# Nanobody variants against twitching motility protein PilT

The target was twitching motility protein PilT from Thermotogales: MRLKVSIRIFGSLSDLTKGVYYFEINPGVGQTIKDCIERLGIPHTEVYFITLNGNFVDFSKIVEDGDFYCVYPHCNLEIDENYSLTPRFKGEPRFVLDIHLGKLSKLLRMFGIYAEYGLVDDFQIVDRAKKIGGIILTRDRKLLMRRDIVYGYIIRSDFPEEQLKEVFEMYELMNWVKPFSRCLECNGELVVVDKESVSGRVPPRVFEMHDEFAMCGNCGKIYWRGTHYEHMAALINEFIKQIQ

The starting nanobody, numbered sequentially rather than by an antibody scheme, was: AVQLQASGGGFVQPGGSLRLSCAASGFTFDDKVMGWFRQAPGKEREFVSAIGYSGRYTYYADSVKGRFTISRDNSKNTVYLQMNSLRAEDTATYYCARFEPRPWARLSGPSSYDVWGQGTQVTVSS

In silico complex, binder last:
């Protein structure tokens, strides 16, 4: 018993299918449209809504012979939110990154974006993201195929600067940029402390030349406005110019 | 709803002790810097103490160093202020607050905090 089902995908979803955006598939009786979409390599977390012959359907729709589905990503397209299948993320994003995205995590933190990194166990990543209402960033499609994940995005590019552009665009991160507010090493909040609080913990010349010091409230790493700071500020400004 | 609920204030004689508690709800507590401030009648709100989210790093105003101890229990979403050797000048309403990360935000500045508890009164009098 083989059905004939047509699927058209749109926008950024075709990145996950090697640029193919139309499929003719032969699912078994009793399979859902969700099963069919995930078999194409598309996680449910990136599906905004689905239509069947122009009518909205949900993930539980059992496919039938001759069905034509259109599958839409999260994007600027506006619909009645009663028909959205996964909620569009709202508010200040908090990211949980898989172990392979270490450079991206530091870039996000440089812009003051919350980016947890270091968990290697998939179950721990999912559990943490659920606890904080966070968005999972990964290159592992199977991680995002888990039923209990609400927010997740498959990073397309191999290059950290391009990965950063993807995330900035997908989640409108320009609204949330707070440079030099977050520790690059541990994601902790940076706090400006009295100069005496860092006495003996920075080189003596740095202590003499600078009056203002920030410290990570979690790991204790100390930051100041030296040449490293000036280089990072220039990189931030250049990136912001490029994506505007 | 995001809330901070401070408690444990009261009336105490000079040299006495009190322990304040601040229960947090409606946000992820275990990744936030938390602080205590106080305000006496006719004075501006002043920094008392702050604690990093792991509890390892603590900060105190000079006027309370050695007498007050800040701590937290992330399993209970609660921050504490143990106040020992209390003096008349410690009389104030004590507020707990949640630090808001911003570029170069000062730990001791009230404007660096975005959520405030309603406060608990501490009165030190003979």
């Amino acid at each position: 018993m083989r059905l004939k089902v047509s699927i058209r995908i749109f926008g950024s979803l075709s990145d996950l299918t090697k640029g193919v955006y139309y499929f003719e598939i032969n699912p078994g009786v009793g399979q859902t449209i969700k099963d069919c979409i995930e078999r194409l390599g598309i996680p449910h977390t990136e599906v905004y809504f689905i239509t069947l012959n122009g009518n909205f359907v949900d993930f539980s729709k059992i496919v039938e012979d001759g069905d034509f589905y259109c599958v839409y990503p999260h994007c600027n397209l506006e619909i009645d939110e009663n028909y959205s299948l996964t909620p569009r993320f709202k508010g200040e994003p908090r990211f949980v990154l898989d172990i392979h995205l270490g450079k991206l995590s530091k870039l996000l933190r440089m812009f003051g974006i919350y980016a947890e990194y270091g968990l290697v166990d998939d179950f721990q990543i999912v559990d943490r993201a659920k606890k904080i209402g966070g968005i999972i960033l990964t290159r592992d499609r199977k991680l995002l195929m888990r039923r209990d994940i609400v927010y997740g995005y498959i990073i397309r590019s191999d290059f950290p600067e391009e990965q950063l552009k993807e995330v900035f665009e997908m989640y409108e991160l320009m609204n949330w940029v707070k440079p030099f507010s977050r520790c690059l090493e541990c994601n902790g909040e940076l706090v400006v402390v009295d100069k005496e609080s860092v006495s003996g913990r920075v080189p003596p010349r740095v202590f003499e030349m600078h009056d203002e010091f920030a410290m990570c409230g979690n790991c204790g790493k100390i930051y100041w406005r030296g040449t490293h700071y000036e280089h990072m500020a220039a990189l931030i400004n250049e990136f912001i110019k490029q994506i505007q | 709803a995001v809330q901070l609920q401070a408690s444990g204030g009261g009336f105490v004689q000079p040299g006495g002790s009190l322990r304040l508690s601040c229960a947090a709800s409606g946000f992820t507590f275990d990744d936030k810097v938390m602080g205590w401030f106080r305000q006496a009648p006719g004075k501006e709100r002043e920094f008392v103490s702050a604690i990093g989210y792991s509890g390892r790093y603590t900060y105190y105003a000079d006027s309370v160093k050695g007498r007050f101890t800040i701590s937290r229990d992330n399993s209970k979403n609660t921050v504490y202020l143990q106040m020992n050797s209390l003096r008349a000048e410690d009389t104030a309403t004590y507020y707990c607050a949640r630090f808001e990360p911003r570029p170069w935000a000062r730990l001791s500045g009230p404007s660096s905090y975005d959520v405030w508890g309603q406060g608990t009164q501490v009165t030190v009098s003979s």

All structures and binding effects here are model predictions, and experiments might show something different.

## Aromatic side chains in CDR2 and CDR3

Tyr57→Gln made the modelled interaction much weaker than in the starting design. In the binder's CDR2, Tyr57 had rested against target Met215, Asn218, Cys219 and Gly220 and hydrogen-bonded to the Cys219 backbone. The variant could not be placed reliably on the target. Glutamine can also form hydrogen bonds, so the ring's flat surface and reach were probably what it lacked.

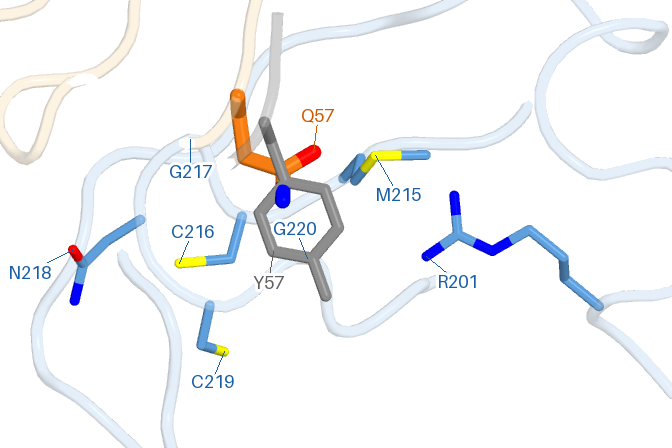
Tyr57→Gln, with the old side chain gray, the new one orange and target residues, including Met215, Asn218 and Cys219, blue. Dashes in these pictures mark polar contacts in a single prediction; the text goes by what most predictions agree on, which may be fewer bonds.

Computed binding also fell sharply with Phe99→Trp in CDR3. The phenylalanine had lain against target Glu189 and Val191, whereas the variant yielded no trustworthy complex. The larger indole may not have fitted that space.

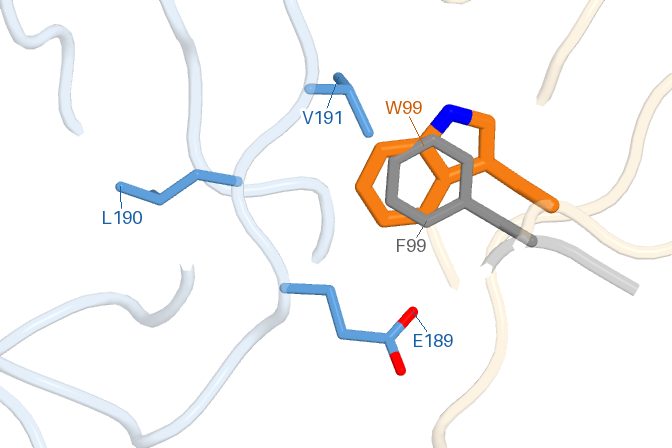
Phe99→Trp beside target Glu189, Leu190 and Val191.

With Trp104→Met, the nanobody was far less likely to bind, by the model. This CDR3 tryptophan had touched target Val192, Glu212, Phe213, Ala214, Trp224, Arg225 and Tyr229. No dependable pose emerged with methionine, whose slim, flexible chain presumably could not cover so broad a patch. The starting sequence remained the working design.

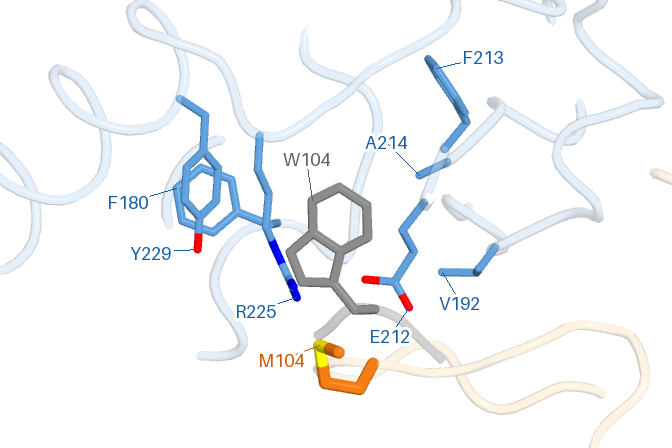
Trp104→Met, overlaid on the earlier pose, near target Val192, Phe213, Arg225 and Tyr229.

## Charged neighbours of CDR1

Asp31→Thr made the modelled interaction much stronger and entered the working design. The aspartate had formed salt bridges with target Arg94 and Arg128 and both touched and hydrogen-bonded to Tyr114, but it also sat near the target's negative Glu116. Threonine kept only the packing against Tyr114, while binder Glu100 gained a salt bridge to target Lys178. Relief of charge repulsion, together with that new pairing, may have outweighed the lost bonds.

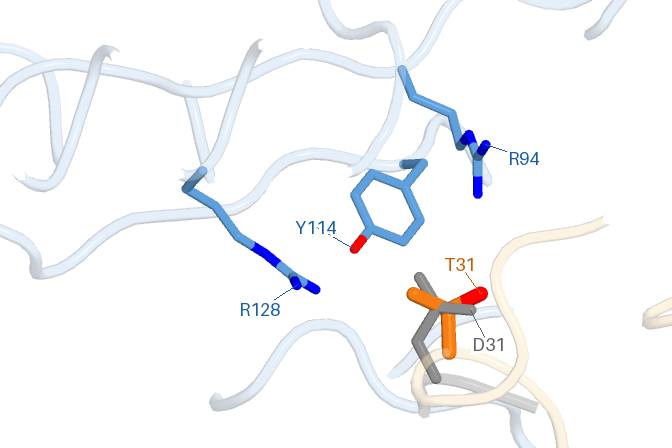
Asp31→Thr with target Arg94, Tyr114 and Arg128.

## Positions 107 and 102 in CDR3

Computed binding went up with Leu107→Ile, which was carried forward too. Both residues leaned on target Val191 and shared a backbone hydrogen bond with target Val192. Binder Tyr59 now reached Val191 as well. Isoleucine branches close to the backbone and favors extended conformations, which may have suited pairing with this target strand.

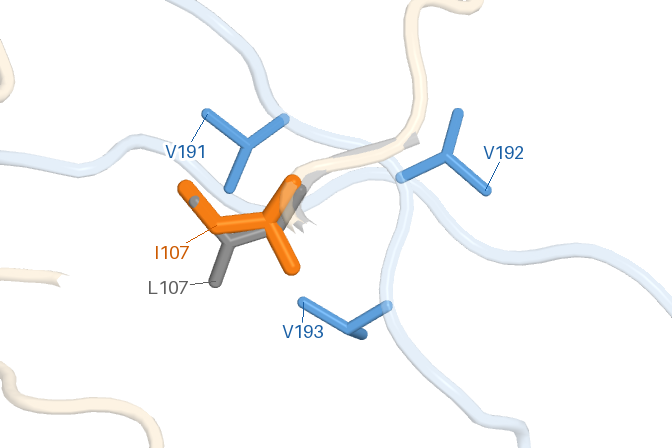
Leu107→Ile alongside target Val191, Val192 and Val193.

Arg102→Tyr was expected to reduce affinity and was set aside. Arginine had only grazed target Phe180 and Ser181, and tyrosine made similarly faint contact with Lys178 and Ser181. These contacts did not explain the decline.

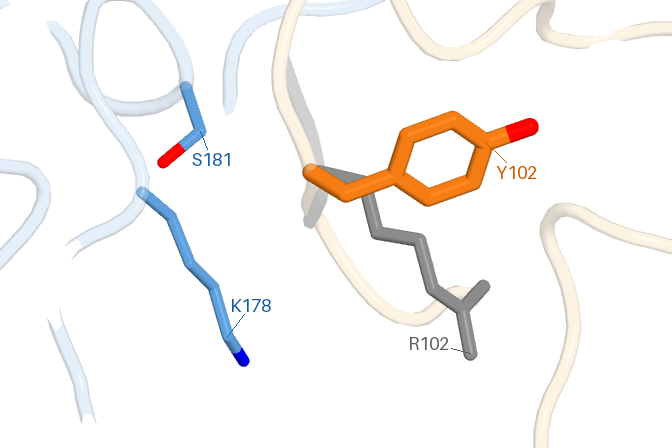
Arg102→Tyr near target Lys178 and Ser181.

## CDR1 at the target helix

Asp30→Trp sent computed binding steeply down. In the working design, Asp30 formed salt bridges with Arg128 and Lys131 on a target helix. Tryptophan instead lay against Arg128 and Ile132 of that helix, and binder Trp104 lost contact with target Glu212. Added surface seemed a poor substitute for a negative charge at this positive patch, so aspartate stayed.

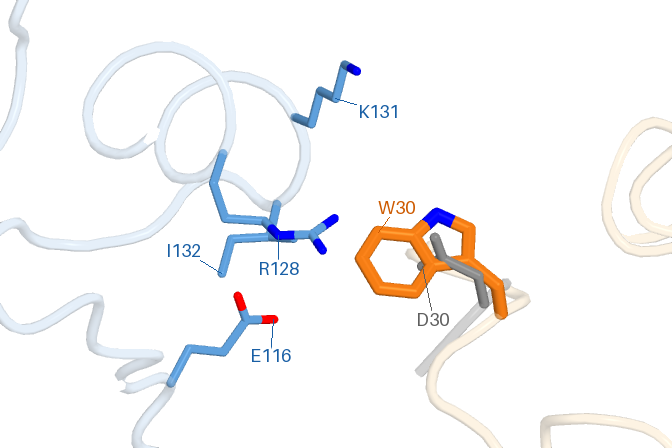
Asp30→Trp with target Glu116, Arg128, Lys131 and Ile132.

## The middle of CDR3

By the model, Pro101→Tyr left the nanobody much less likely to bind. Proline had nestled against target Ser181 and Glu189, but the variant's placement was uncertain. Tyrosine may have been too bulky, or the loop may have needed proline's restricted backbone.

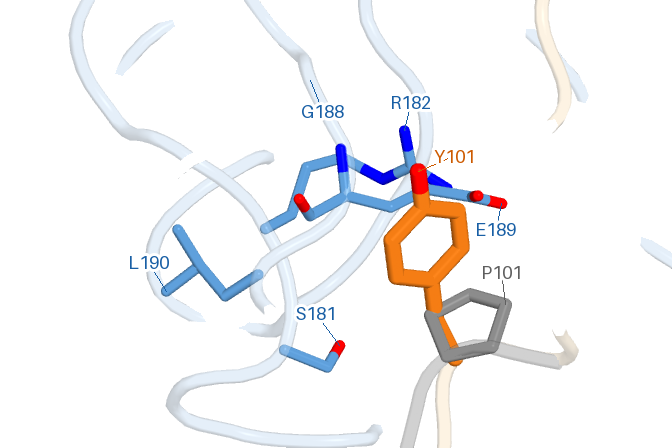
Pro101→Tyr, overlaid on the earlier pose, near target Ser181, Arg182 and Glu189.

The modelled interaction became far weaker with Arg106→Asn. Arginine had touched target Val192 and formed salt bridges with Asp194 and Glu212. The short, neutral asparagine preserved only the Val192 contact, suggesting that charge pairing with these acidic loop residues was the position's main contribution.

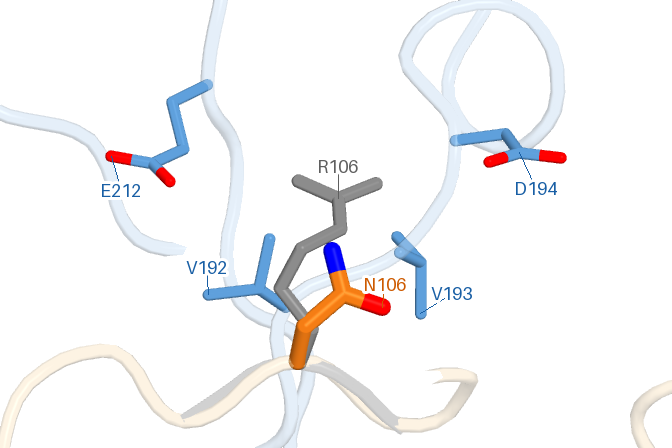
Arg106→Asn with target Val192, Asp194 and Glu212.

Pro103→Ser left computed binding essentially unchanged. Proline had rested on target Lys178 and Pro179, while serine hydrogen-bonded to the Pro179 backbone. One kind of contact apparently compensated for the other, and the working design kept proline.

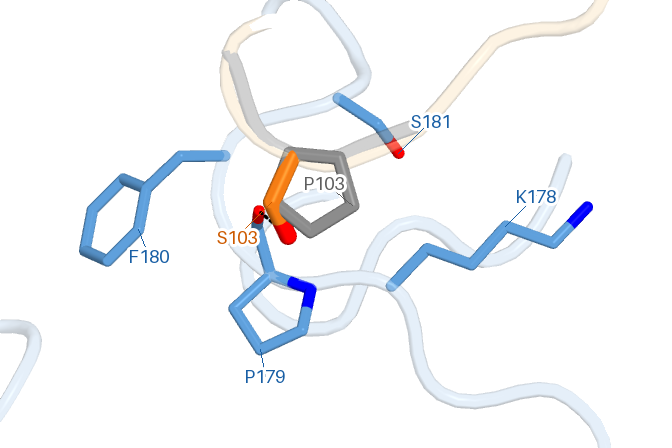
Pro103→Ser beside target Lys178, Pro179, Phe180 and Ser181.

Ala105→Met lowered the expected affinity. Alanine and methionine made the same backbone-to-backbone hydrogen bond with target Val192, so the contacts offered no direct explanation. The longer side chain found no new partner.

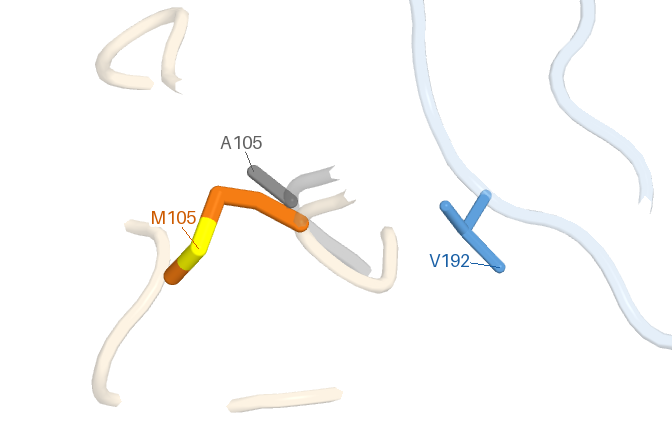
Ala105→Met next to target Val192.

At the same position, Ala105→Tyr greatly weakened the modelled interaction. Whereas alanine had bonded to the target's Val192 backbone, this variant had no reliable bound arrangement. Taken with methionine, the result suggested a penalty that grew with bulk, perhaps through an effect on loop shape. None of these changes in the middle of CDR3 was kept.

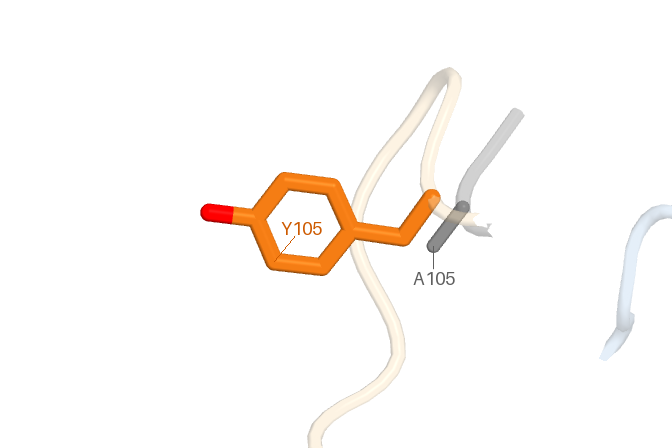
Ala105→Tyr, overlaid on the earlier pose, with no target residue close enough to draw.

## CDR2 at the target loop around Asn218

Tyr53→Ser was expected to enhance affinity, and it joined the working design. Tyrosine had pressed against target Asn218 and hydrogen-bonded to it, while serine merely brushed Gly217 and Asn218. However, binder Ser54 gained a hydrogen bond to the Asn218 backbone, and binder Val33 picked up contact with target Val191. Removing the ring may have let these residues settle closer.

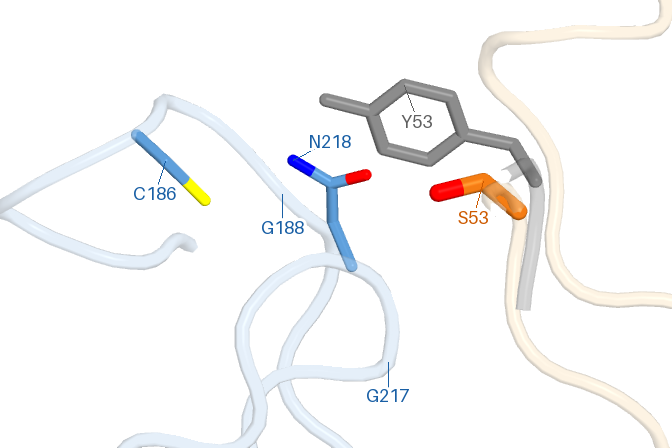
Tyr53→Ser with target Cys186, Gly188, Gly217 and Asn218.

Computed binding held about steady with Ser54→Gly, which was not adopted. Serine's hydrogen bond to the backbone of target Asn218 gave way to a glancing contact. That bond therefore seemed to add little, and probably did not by itself explain the gain at position 53.

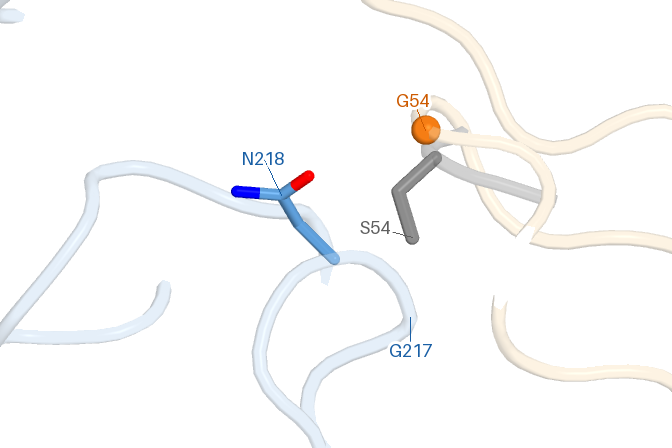
Ser54→Gly beside target Gly217 and Asn218.

## The interface as a whole

The best design overall combined Asp31→Thr + Tyr53→Ser + Leu107→Ile, with a confidently predicted interface and a much stronger modelled interaction than the start.

Its sequence was: AVQLQASGGGFVQPGGSLRLSCAASGFTFDTKVMGWFRQAPGKEREFVSAIGSSGRYTYYADSVKGRFTISRDNSKNTVYLQMNSLRAEDTATYYCARFEPRPWARISGPSSYDVWGQGTQVTVSS

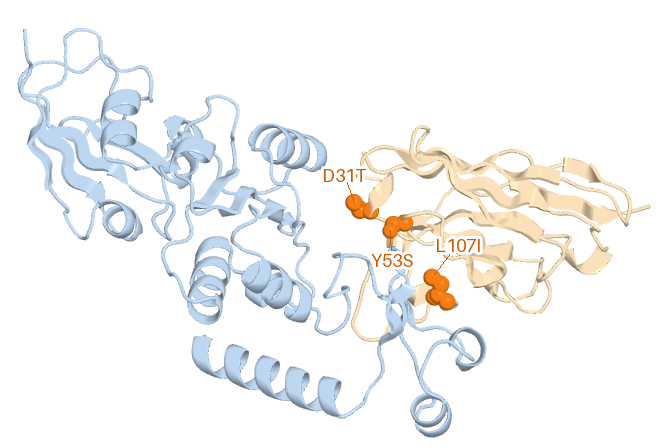
The whole final complex, with the target pale blue, the binder pale orange and the side chains changed by Asp31→Thr + Tyr53→Ser + Leu107→Ile as orange spheres.

The predictions favored a binder built around the target's stretch from Glu189 to Val193. Binder Ala105 and Ile107 paired with the Val192 backbone, with a small side chain preferred at 105 and isoleucine over leucine at 107. Around them, the model favored binder Tyr57 against target Met215 to Gly220, Phe99 and Pro101 beside target Glu189, and the broad Trp104 ring on the patch including target Phe213 and Tyr229.

Charge was favored where it matched its surroundings: acidic at binder position 30, facing target Arg128, and long and basic at 106, facing target Asp194. Neutral threonine suited the mixed charges around binder position 31, and small serine suited 53, while 54 and 103 tolerated the small residues tried. The predictions argued against extra bulk at 99, 101 or 105, tyrosine at 102, removing the rings at 57 or 104, and giving up the charges at 30 or 106.